Interviewer: The target is a ribonuclease H1-like protein from Diachasma alloeum: MEQKVNAFPHSGLEVTQGGRVNVYVDGSCSYNGCANAIAGIGIWFGDNHRWNTSKTLKEARVTNIVAETLAAIEAIKIYKEKDVPKLRIITHSQYLIDCVLQYMGKWKQNGWLNAKNRPIVNQELLKVLDPYMENTDVIFQHIPGHQRFYGNEQANRLAKIGSKIQKEGKGRQQRKSNKSTPITPTN

The starting design is a 69-residue minibinder: MKKYYYVMMKIKNEDKPEYLIINKIKYDPKGKSEEEVKKEITEKVKKDYMKEFGLTEEEIKNYKVELLN

Computed backbone of the complex, before any changes:
């Protein structure tokens, strides 16, 4: 049996002391709620990293919330494709965090019903996420959307390119933000 | 037999935004009570996080662990 060798690029990735790769994810939607809405996702691993992704979503009527969740799913796909040993998905999406909390705690056991015994909204999307959560070393970390976290700003920029709110090649200069509170004591 | 436990780790500092970390771990309850298992998982999660993120014993005191299942 041939063992795979983890081939992480040495530069550009944010990695914890224990070897966990950070990734920031975001979704964006032009004309949210309209029939002609265009959604995009952004996935950012580090400045100029080749795994950084900006995608336009083909589905009609995709909301910001759905795009944010699809961005996390795509990040997990990259984790699996690149044979990343450990991943931390960093998101400002309260919806995604609430789904992961509720999914991990009860929905799988109760047949996908909410507290009022009614079907969970977006069941189909969450059922797509479910198999990606199995047999992985992925954790989720929430950051407040109103604070300036550099990686989140970059993921948002990539998402806006995907949703056609922002054009490629006109990205803003890299900025440090003194408002970026350490989420976890990481280097 | 090991099974999956779902854990949430919070930063306890009231002066700063509370950040949530959600993790899944495999752990063998070995027939122990729920209280004993919770205590052991809490200690394991904190120890693992100290190693992964380079945290000191003083720094880990700022975290609270909750079981979701």
């Amino acid at each position: 049996m041939e063992q795979k060798v983890n081939a992480f690029p040495h530069s550009g990735l944010e990695v914890t002391q224990g070897g966990r790769v950070n990734v920031y994810v975001d979704g964006s939607c032009s004309y949210n709620g309209c029939a002609n809405a265009i959604a995009g996702i952004g996935i950012w691993f580090g400045d100029n990293h080749r795994w950084n992704t900006s995608k336009t979503l083909k589905e009609a009527r995709v909301t910001n919330i759905v795009a944010e969740t699809l961005a996390a799913i795509e990040a997990i796909k990259i984790y699996k494709e690149k044979d990343v040993p450990k991943l931390r998905i960093i998101t400002h999406s309260q919806y995604l965090i609430d789904c992961v909390l509720q999914y991990m705690g009860k929905w799988k056991q109760n047949g996908w019903l909410n507290a009022k015994n009614r079907p969970i909204v977006n069941q189909e999307l969450l059922k797509v996420l479910d198999p990606y959560m199995e047999n992985t070393d992925v954790i989720f970390q929430h950051i407040p959307g109103h604070q300036r976290f550099y990686g989140n700003e970059q993921a948002n920029r990539l998402a806006k390119i995907g949703s056609k709110i922002q054009k490629e090649g006109k990205g803003r200069q890299q900025r440090k933000s003194n408002k970026s509170t350490p989420i976890t004591p990481t280097n | 037999m090991k099974k999956y436990y779902y854990v949430m780790m919070k930063i306890k500092n009231e002066d700063k935004p509370e950040y949530l970390i959600i993790n899944k771990i495999k752990y063998d309850p070995k027939g122990k009570s729920e209280e004993e298992v919770k205590k052991e998982i809490t200690e394991k999660v904190k120890k693992d996080y100290m190693k992964e993120f380079g945290l000191t014993e003083e720094e880990i005191k700022n975290y609270k662990v909750e079981l979701l299942n």

How does it sit?

Designer: Its second strand pairs with the target's, through backbone hydrogen bonds from binder Leu20 and Ile22 to target His142 and Phe140. Binder Tyr6, Met8, Ile22 and Leu68 cover a hydrophobic patch around target Leu101 and Met104. On the binder's helix, Glu52 grips the target loop at Gln17 and Gly18 and forms a salt bridge with target Arg20. Every structure and outcome here is computed, with no experimental confirmation.

Interviewer: Are the binder replacements Ile21 to Leu, Tyr63 to Val and Asn69 to Gln likely to reinforce the interaction?

Designer: No, they likely undermine it badly. Position 21, on the pairing strand, leaves target Ile139 and Gln141 for Ile97 and Leu101 and now bonds to the Phe140 backbone, suggesting the strand has slipped. Binder Tyr6 loses target Met104, while positions 63 and 69 make no lasting contact.

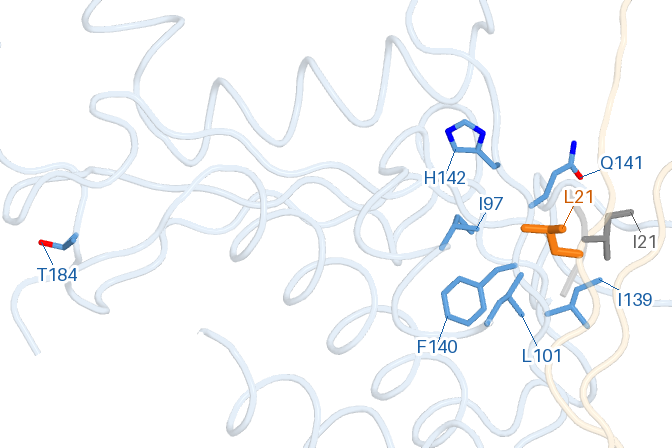
Ile21 to Leu near target Ile97, Leu101 and Ile139, with the old side chain gray, the new one orange and target residues blue. These views use one predicted model apiece and draw its polar contacts as dashes; the text goes by what most predictions agree on, which may be fewer bonds.

Interviewer: Would Tyr6 to Leu, Ile11 to Gln and Leu55 to Val change binding?

Designer: Yes, it is predicted to weaken. On the first strand, position 6 trades target Met104 for Leu101, perhaps covering the patch less well without a ring. Gln11 only grazes the target's tail, and position 55 stays out of contact. The starting design remains the running best.

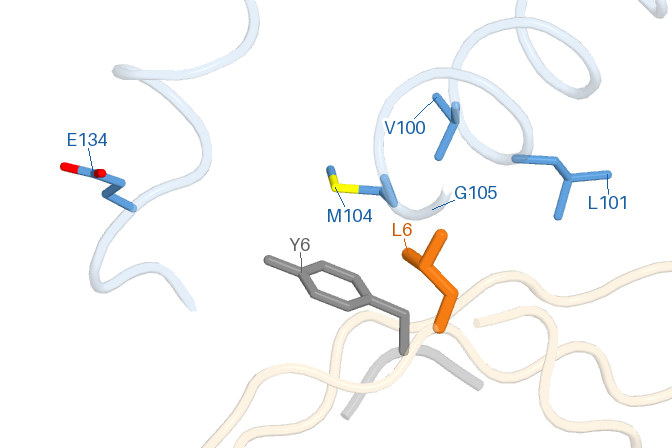
Tyr6 to Leu near target Leu101 and Met104.

Interviewer: With Met8 to Tyr, Ile21 to Phe and Glu52 to Thr, is binding increased, decreased or unchanged?

Designer: Sharply decreased in the prediction, with no reliable placement of the binder. Threonine cannot keep the salt bridge to target Arg20, and larger rings may crowd target Leu101 and Ile139. Any of these could be responsible.

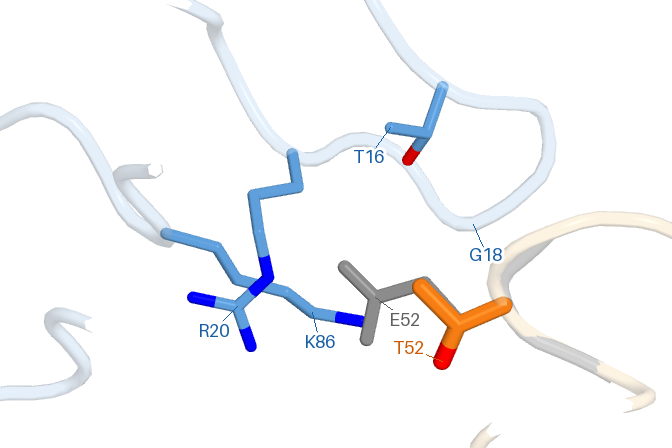
Glu52 to Thr, overlaid on the earlier pose, near target Gly18 and Arg20.

Interviewer: Tighter or looser after Tyr6 to Phe, Leu20 to Asn and Ile22 to Tyr?

Designer: Much tighter, as modelled, so this becomes the running best. The binder shifts, and Phe6 lies against target Leu101 and Gln102. Tyr22 gives up Ile22's contacts with target Val100, Leu101 and Met104, but keeps Ile97, meets His142 and hydrogen-bonds to Gln94. A ring tipped with a hydroxyl seems to suit this partly polar site. Both backbone bonds survive, including Asn20's, and the credit belongs to the set.

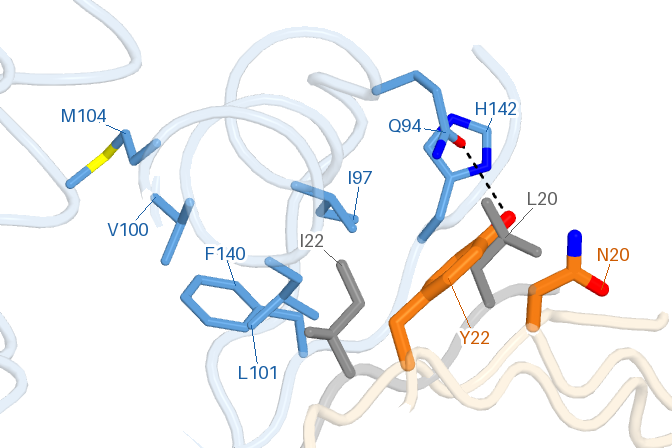
Ile22 to Tyr and Leu20 to Asn near target Gln94, Ile97 and His142.

Interviewer: Better, worse or tie for Lys24 to Arg, Glu52 to Asp and Leu68 to Val?

Designer: A predicted tie, so none is kept. Arg24 rests on target Leu101 as lysine did, Asp52 preserves the salt bridge to target Arg20, and position 68 still only skims the surface. Similar chemistry seems to do similar work.

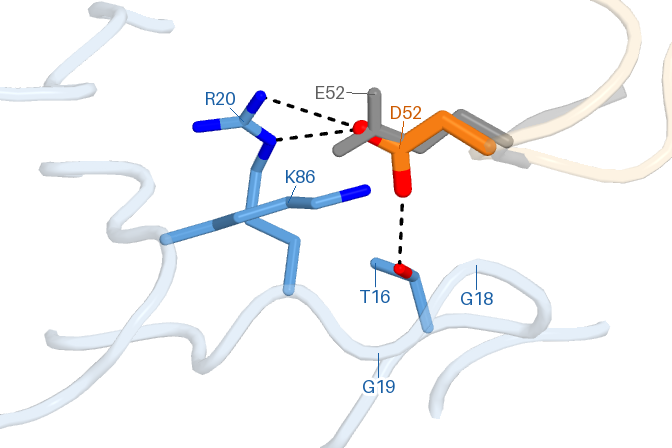
Glu52 to Asp near target Thr16, Gly18 and Arg20.

Interviewer: Would ordering Ile21 to Tyr, Asn23 to Trp and Glu52 to Ser give me a better binder?

Designer: No, expect a far worse one, whose position is uncertain. Serine removes the charge facing target Arg20, and bulky rings replace the side chains lying against target Ile139. Lost attraction and crowding are both plausible.

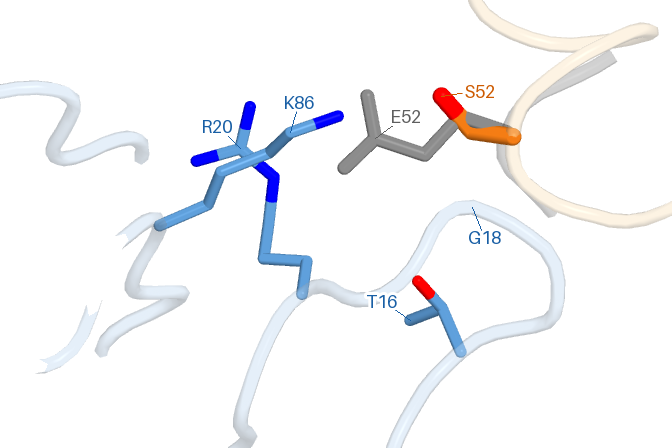
Glu52 to Ser, overlaid on the earlier pose, near target Thr16 and Arg20.

Interviewer: Are Phe6 to Tyr, Tyr19 to Phe and Asn20 to Leu likely to reinforce the interaction?

Designer: No, they likely undermine it severely. Position 6 loses target Gln102, and position 19 now only brushes target Gln141. Binder Tyr22, though unchanged, loses its hydrogen bond to target Gln94, which suggests it depends on the surrounding residues to hold it in place.

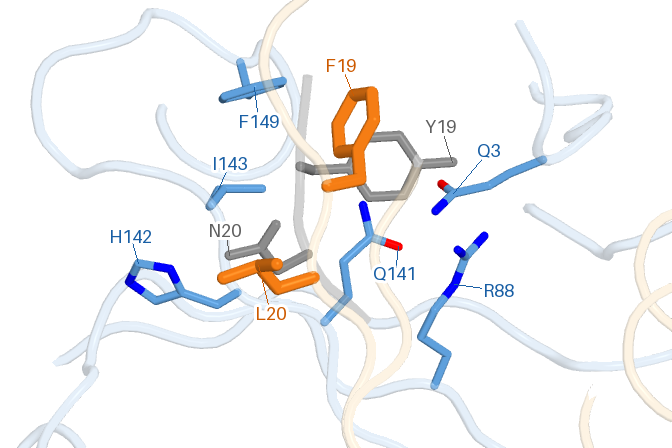
Tyr19 to Phe and Asn20 to Leu near target Gln141 and His142.

Interviewer: Would Phe6 to Tyr, Tyr22 to Phe and Glu52 to Phe bind differently from the running best?

Designer: Yes, far more weakly by prediction, with no dependable arrangement. Phe22 lacks the hydroxyl for target Gln94, Phe52 lacks the charge for target Arg20, and Tyr6 adds a polar group near target Leu101. Their effects cannot be separated.

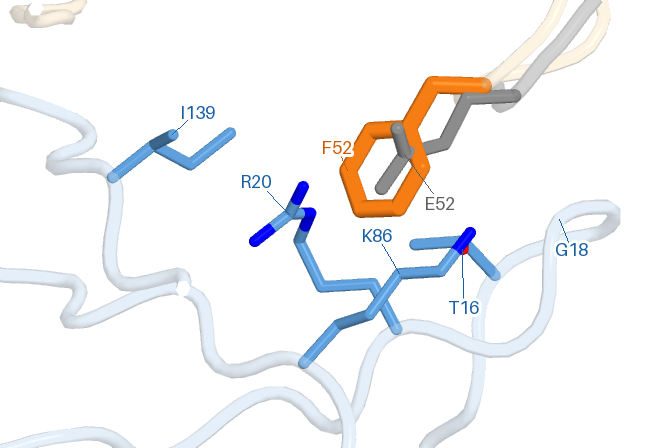
Glu52 to Phe, overlaid on the earlier pose, near target Arg20 and Lys86.

Interviewer: How would you classify binding after Glu18 to Ile, Ile21 to Val and Asn23 to Phe?

Designer: Greatly decreased, as computed. Ile18, in a loop, remains peripheral, and positions 21 and 23 still meet target Ile139. But the binder shifts, separating its Phe6 from target Gln102 and its Lys24 from target Leu101. Reshaping this face of the strand may unsettle the rest.

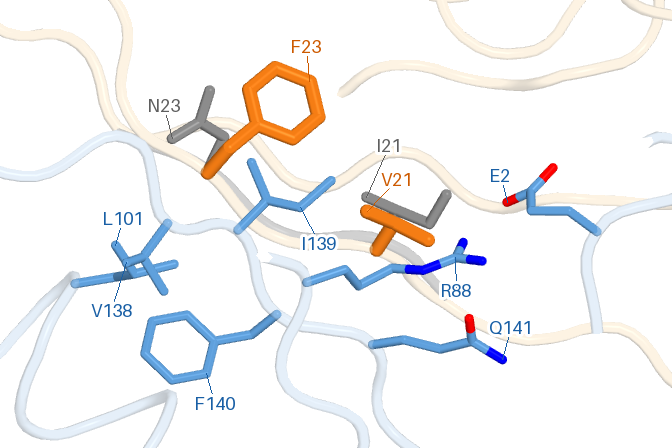
Ile21 to Val and Asn23 to Phe near target Ile139 and Gln141.

Interviewer: Tighter or looser with Pro17 to Tyr, Lys24 to Ile and Glu52 to Leu?

Designer: Predicted to be much looser, with no trustworthy docking. Leucine cannot form the salt bridge to target Arg20. The other replacements alter a rigid loop residue beside target Gln147 and Phe149 and the long side chain reaching target Leu101, so they may contribute.

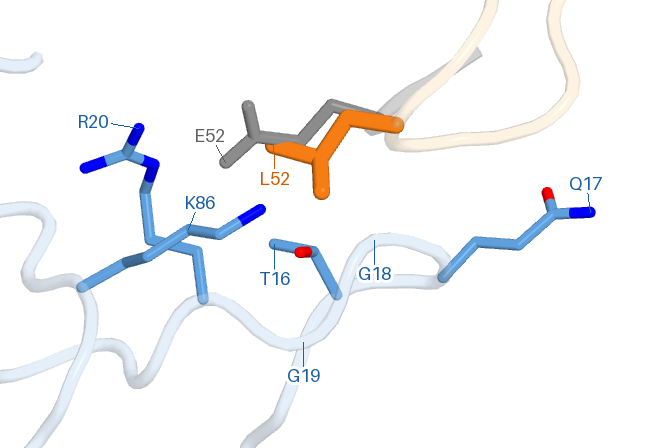
Glu52 to Leu, overlaid on the earlier pose, near target Gly18 and Arg20.

Interviewer: Better, worse or tie for Tyr19 to Asn, Gly54 to Thr and Glu66 to Tyr?

Designer: Worse, in the prediction. The new residues hydrogen-bond to target Gln141, Gln17 and Gln102, respectively. However, Tyr19's ring contact with Gln141 goes, as does binder Glu52's backbone bond to target Thr16. Surface hydrogen bonds compete with water and may not repay those losses.

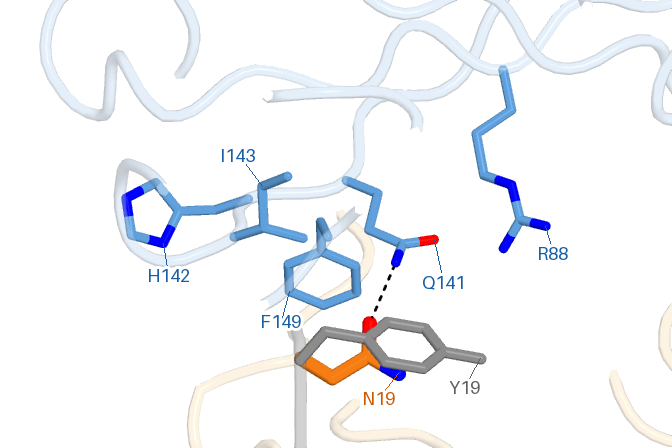
Tyr19 to Asn near target Gln141 and His142.

Interviewer: Would ordering Glu52 to Asp, Phe53 to Leu and Leu68 to Val give me a better binder?

Designer: Yes, a better one is predicted, and it becomes the running best. Asp52 forms salt bridges with both target Arg20 and Lys86. Leu53 keeps target Thr16 and Ile139 but releases Arg88. Val68 settles against target Gln102, and binder Asn69 now meets target Gly105 and Lys106 and hydrogen-bonds to Gln109. Asp52 and Val68 only tied when accompanied by Arg24, so the smaller Leu53 may help them seat, though no step isolates it.

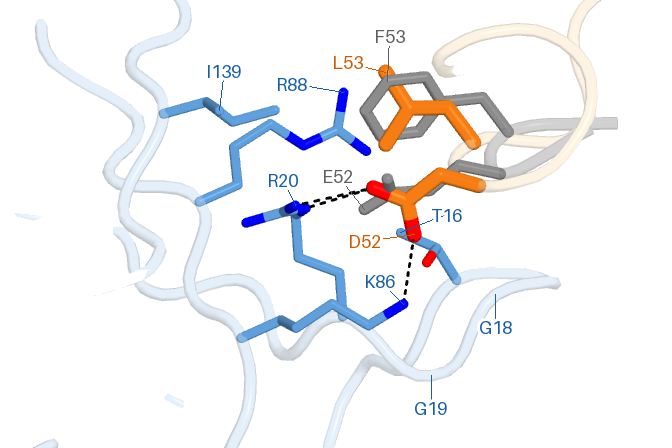
Glu52 to Asp and Phe53 to Leu near target Arg20, Lys86 and Ile139.

Interviewer: Are Tyr22 to His, Asn23 to Ala and Asn69 to Asp likely to reinforce the interaction?

Designer: No, they likely undermine it greatly. His22 keeps the backbone pairing but loses the bond to target Gln94, perhaps for lack of reach. Ala23 still touches target Ile139, while Asp69 leaves the target's helix and binder Leu53 loses its contacts.

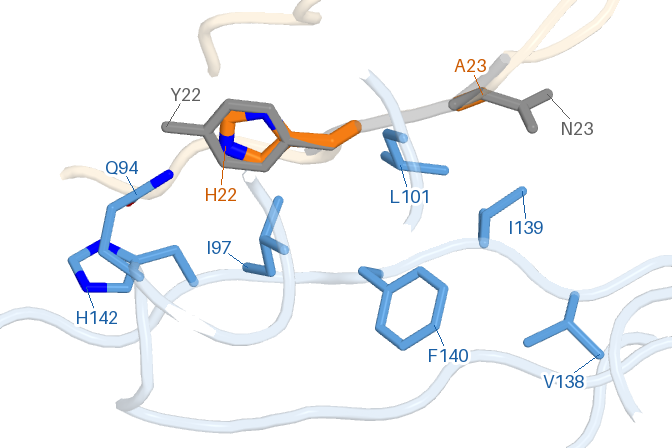
Tyr22 to His and Asn23 to Ala near target Gln94, Ile97 and Ile139.

Interviewer: Would Phe6 to Gln, Asn23 to Ile and Val68 to Ser change binding?

Designer: Yes, the modelled binding is weaker. Gln6 and Ser68 both lose target Gln102, suggesting that nonpolar side chains sit better there. Ile23 retains target Ile139, but the binder shifts and its Asp52 loses the backbone bond to target Gly18.

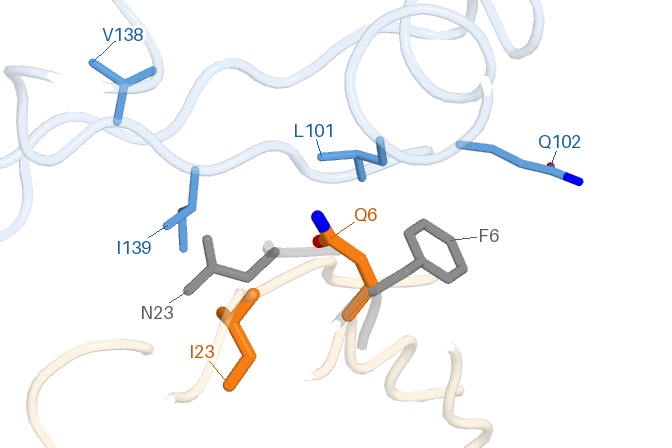
Phe6 to Gln and Asn23 to Ile near target Leu101, Gln102 and Ile139.

Interviewer: Is binding increased, decreased or unchanged by Phe6 to Tyr, Tyr22 to Ile and Asp52 to Glu?

Designer: Strongly decreased by prediction, and the binder finds no convincing position. Ile22 cannot hydrogen-bond to target Gln94, and Tyr6 restores a hydroxyl near target Leu101. Glu52 keeps the charge, so an acid there seems insufficient alone. These are all starting residues, and they may fit poorly with the replacements since adopted.

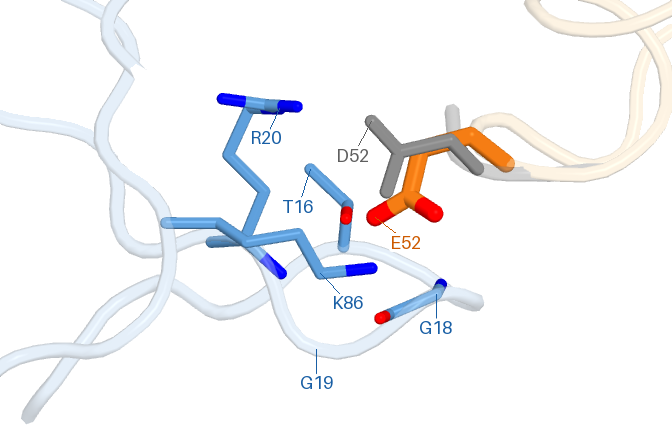
Asp52 to Glu, overlaid on the earlier pose, near target Arg20 and Lys86.

Interviewer: Which design is best overall?

Designer: The one carrying Tyr6 to Phe, Leu20 to Asn, Ile22 to Tyr, Glu52 to Asp, Phe53 to Leu and Leu68 to Val. It has a confidently modelled interface and is predicted to bind far better than the start.

Its sequence is: MKKYYFVMMKIKNEDKPEYNIYNKIKYDPKGKSEEEVKKEITEKVKKDYMKDLGLTEEEIKNYKVELVN

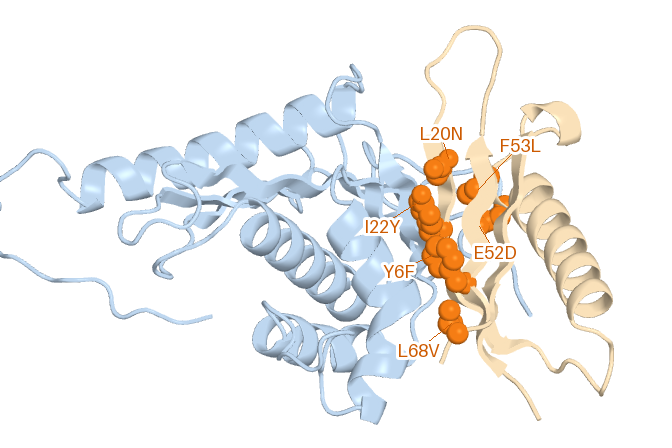
The final complex, with the target pale blue, the binder pale orange and side chains that differ from the start as orange spheres.

Interviewer: What does this target want from a binder?

Designer: The predictions favor a strand paired with target Phe140 and His142, with binder Asn20 beside His142 and Tyr22 reaching target Ile97 and Gln94. They favor an acid at binder position 52 facing target Arg20 and Lys86, best as Asp alongside Leu53. Along the target's helix, they favor nonpolar Phe6 and Val68 around Leu101 and Gln102, with Asn69 bonding to Gln109.

They disfavor variants with an uncharged residue at binder position 52, bulky rings at 21 or 23, or substitutes for Phe6, Tyr19 or Tyr22. Because the replacements came in groups, each preference is an inference.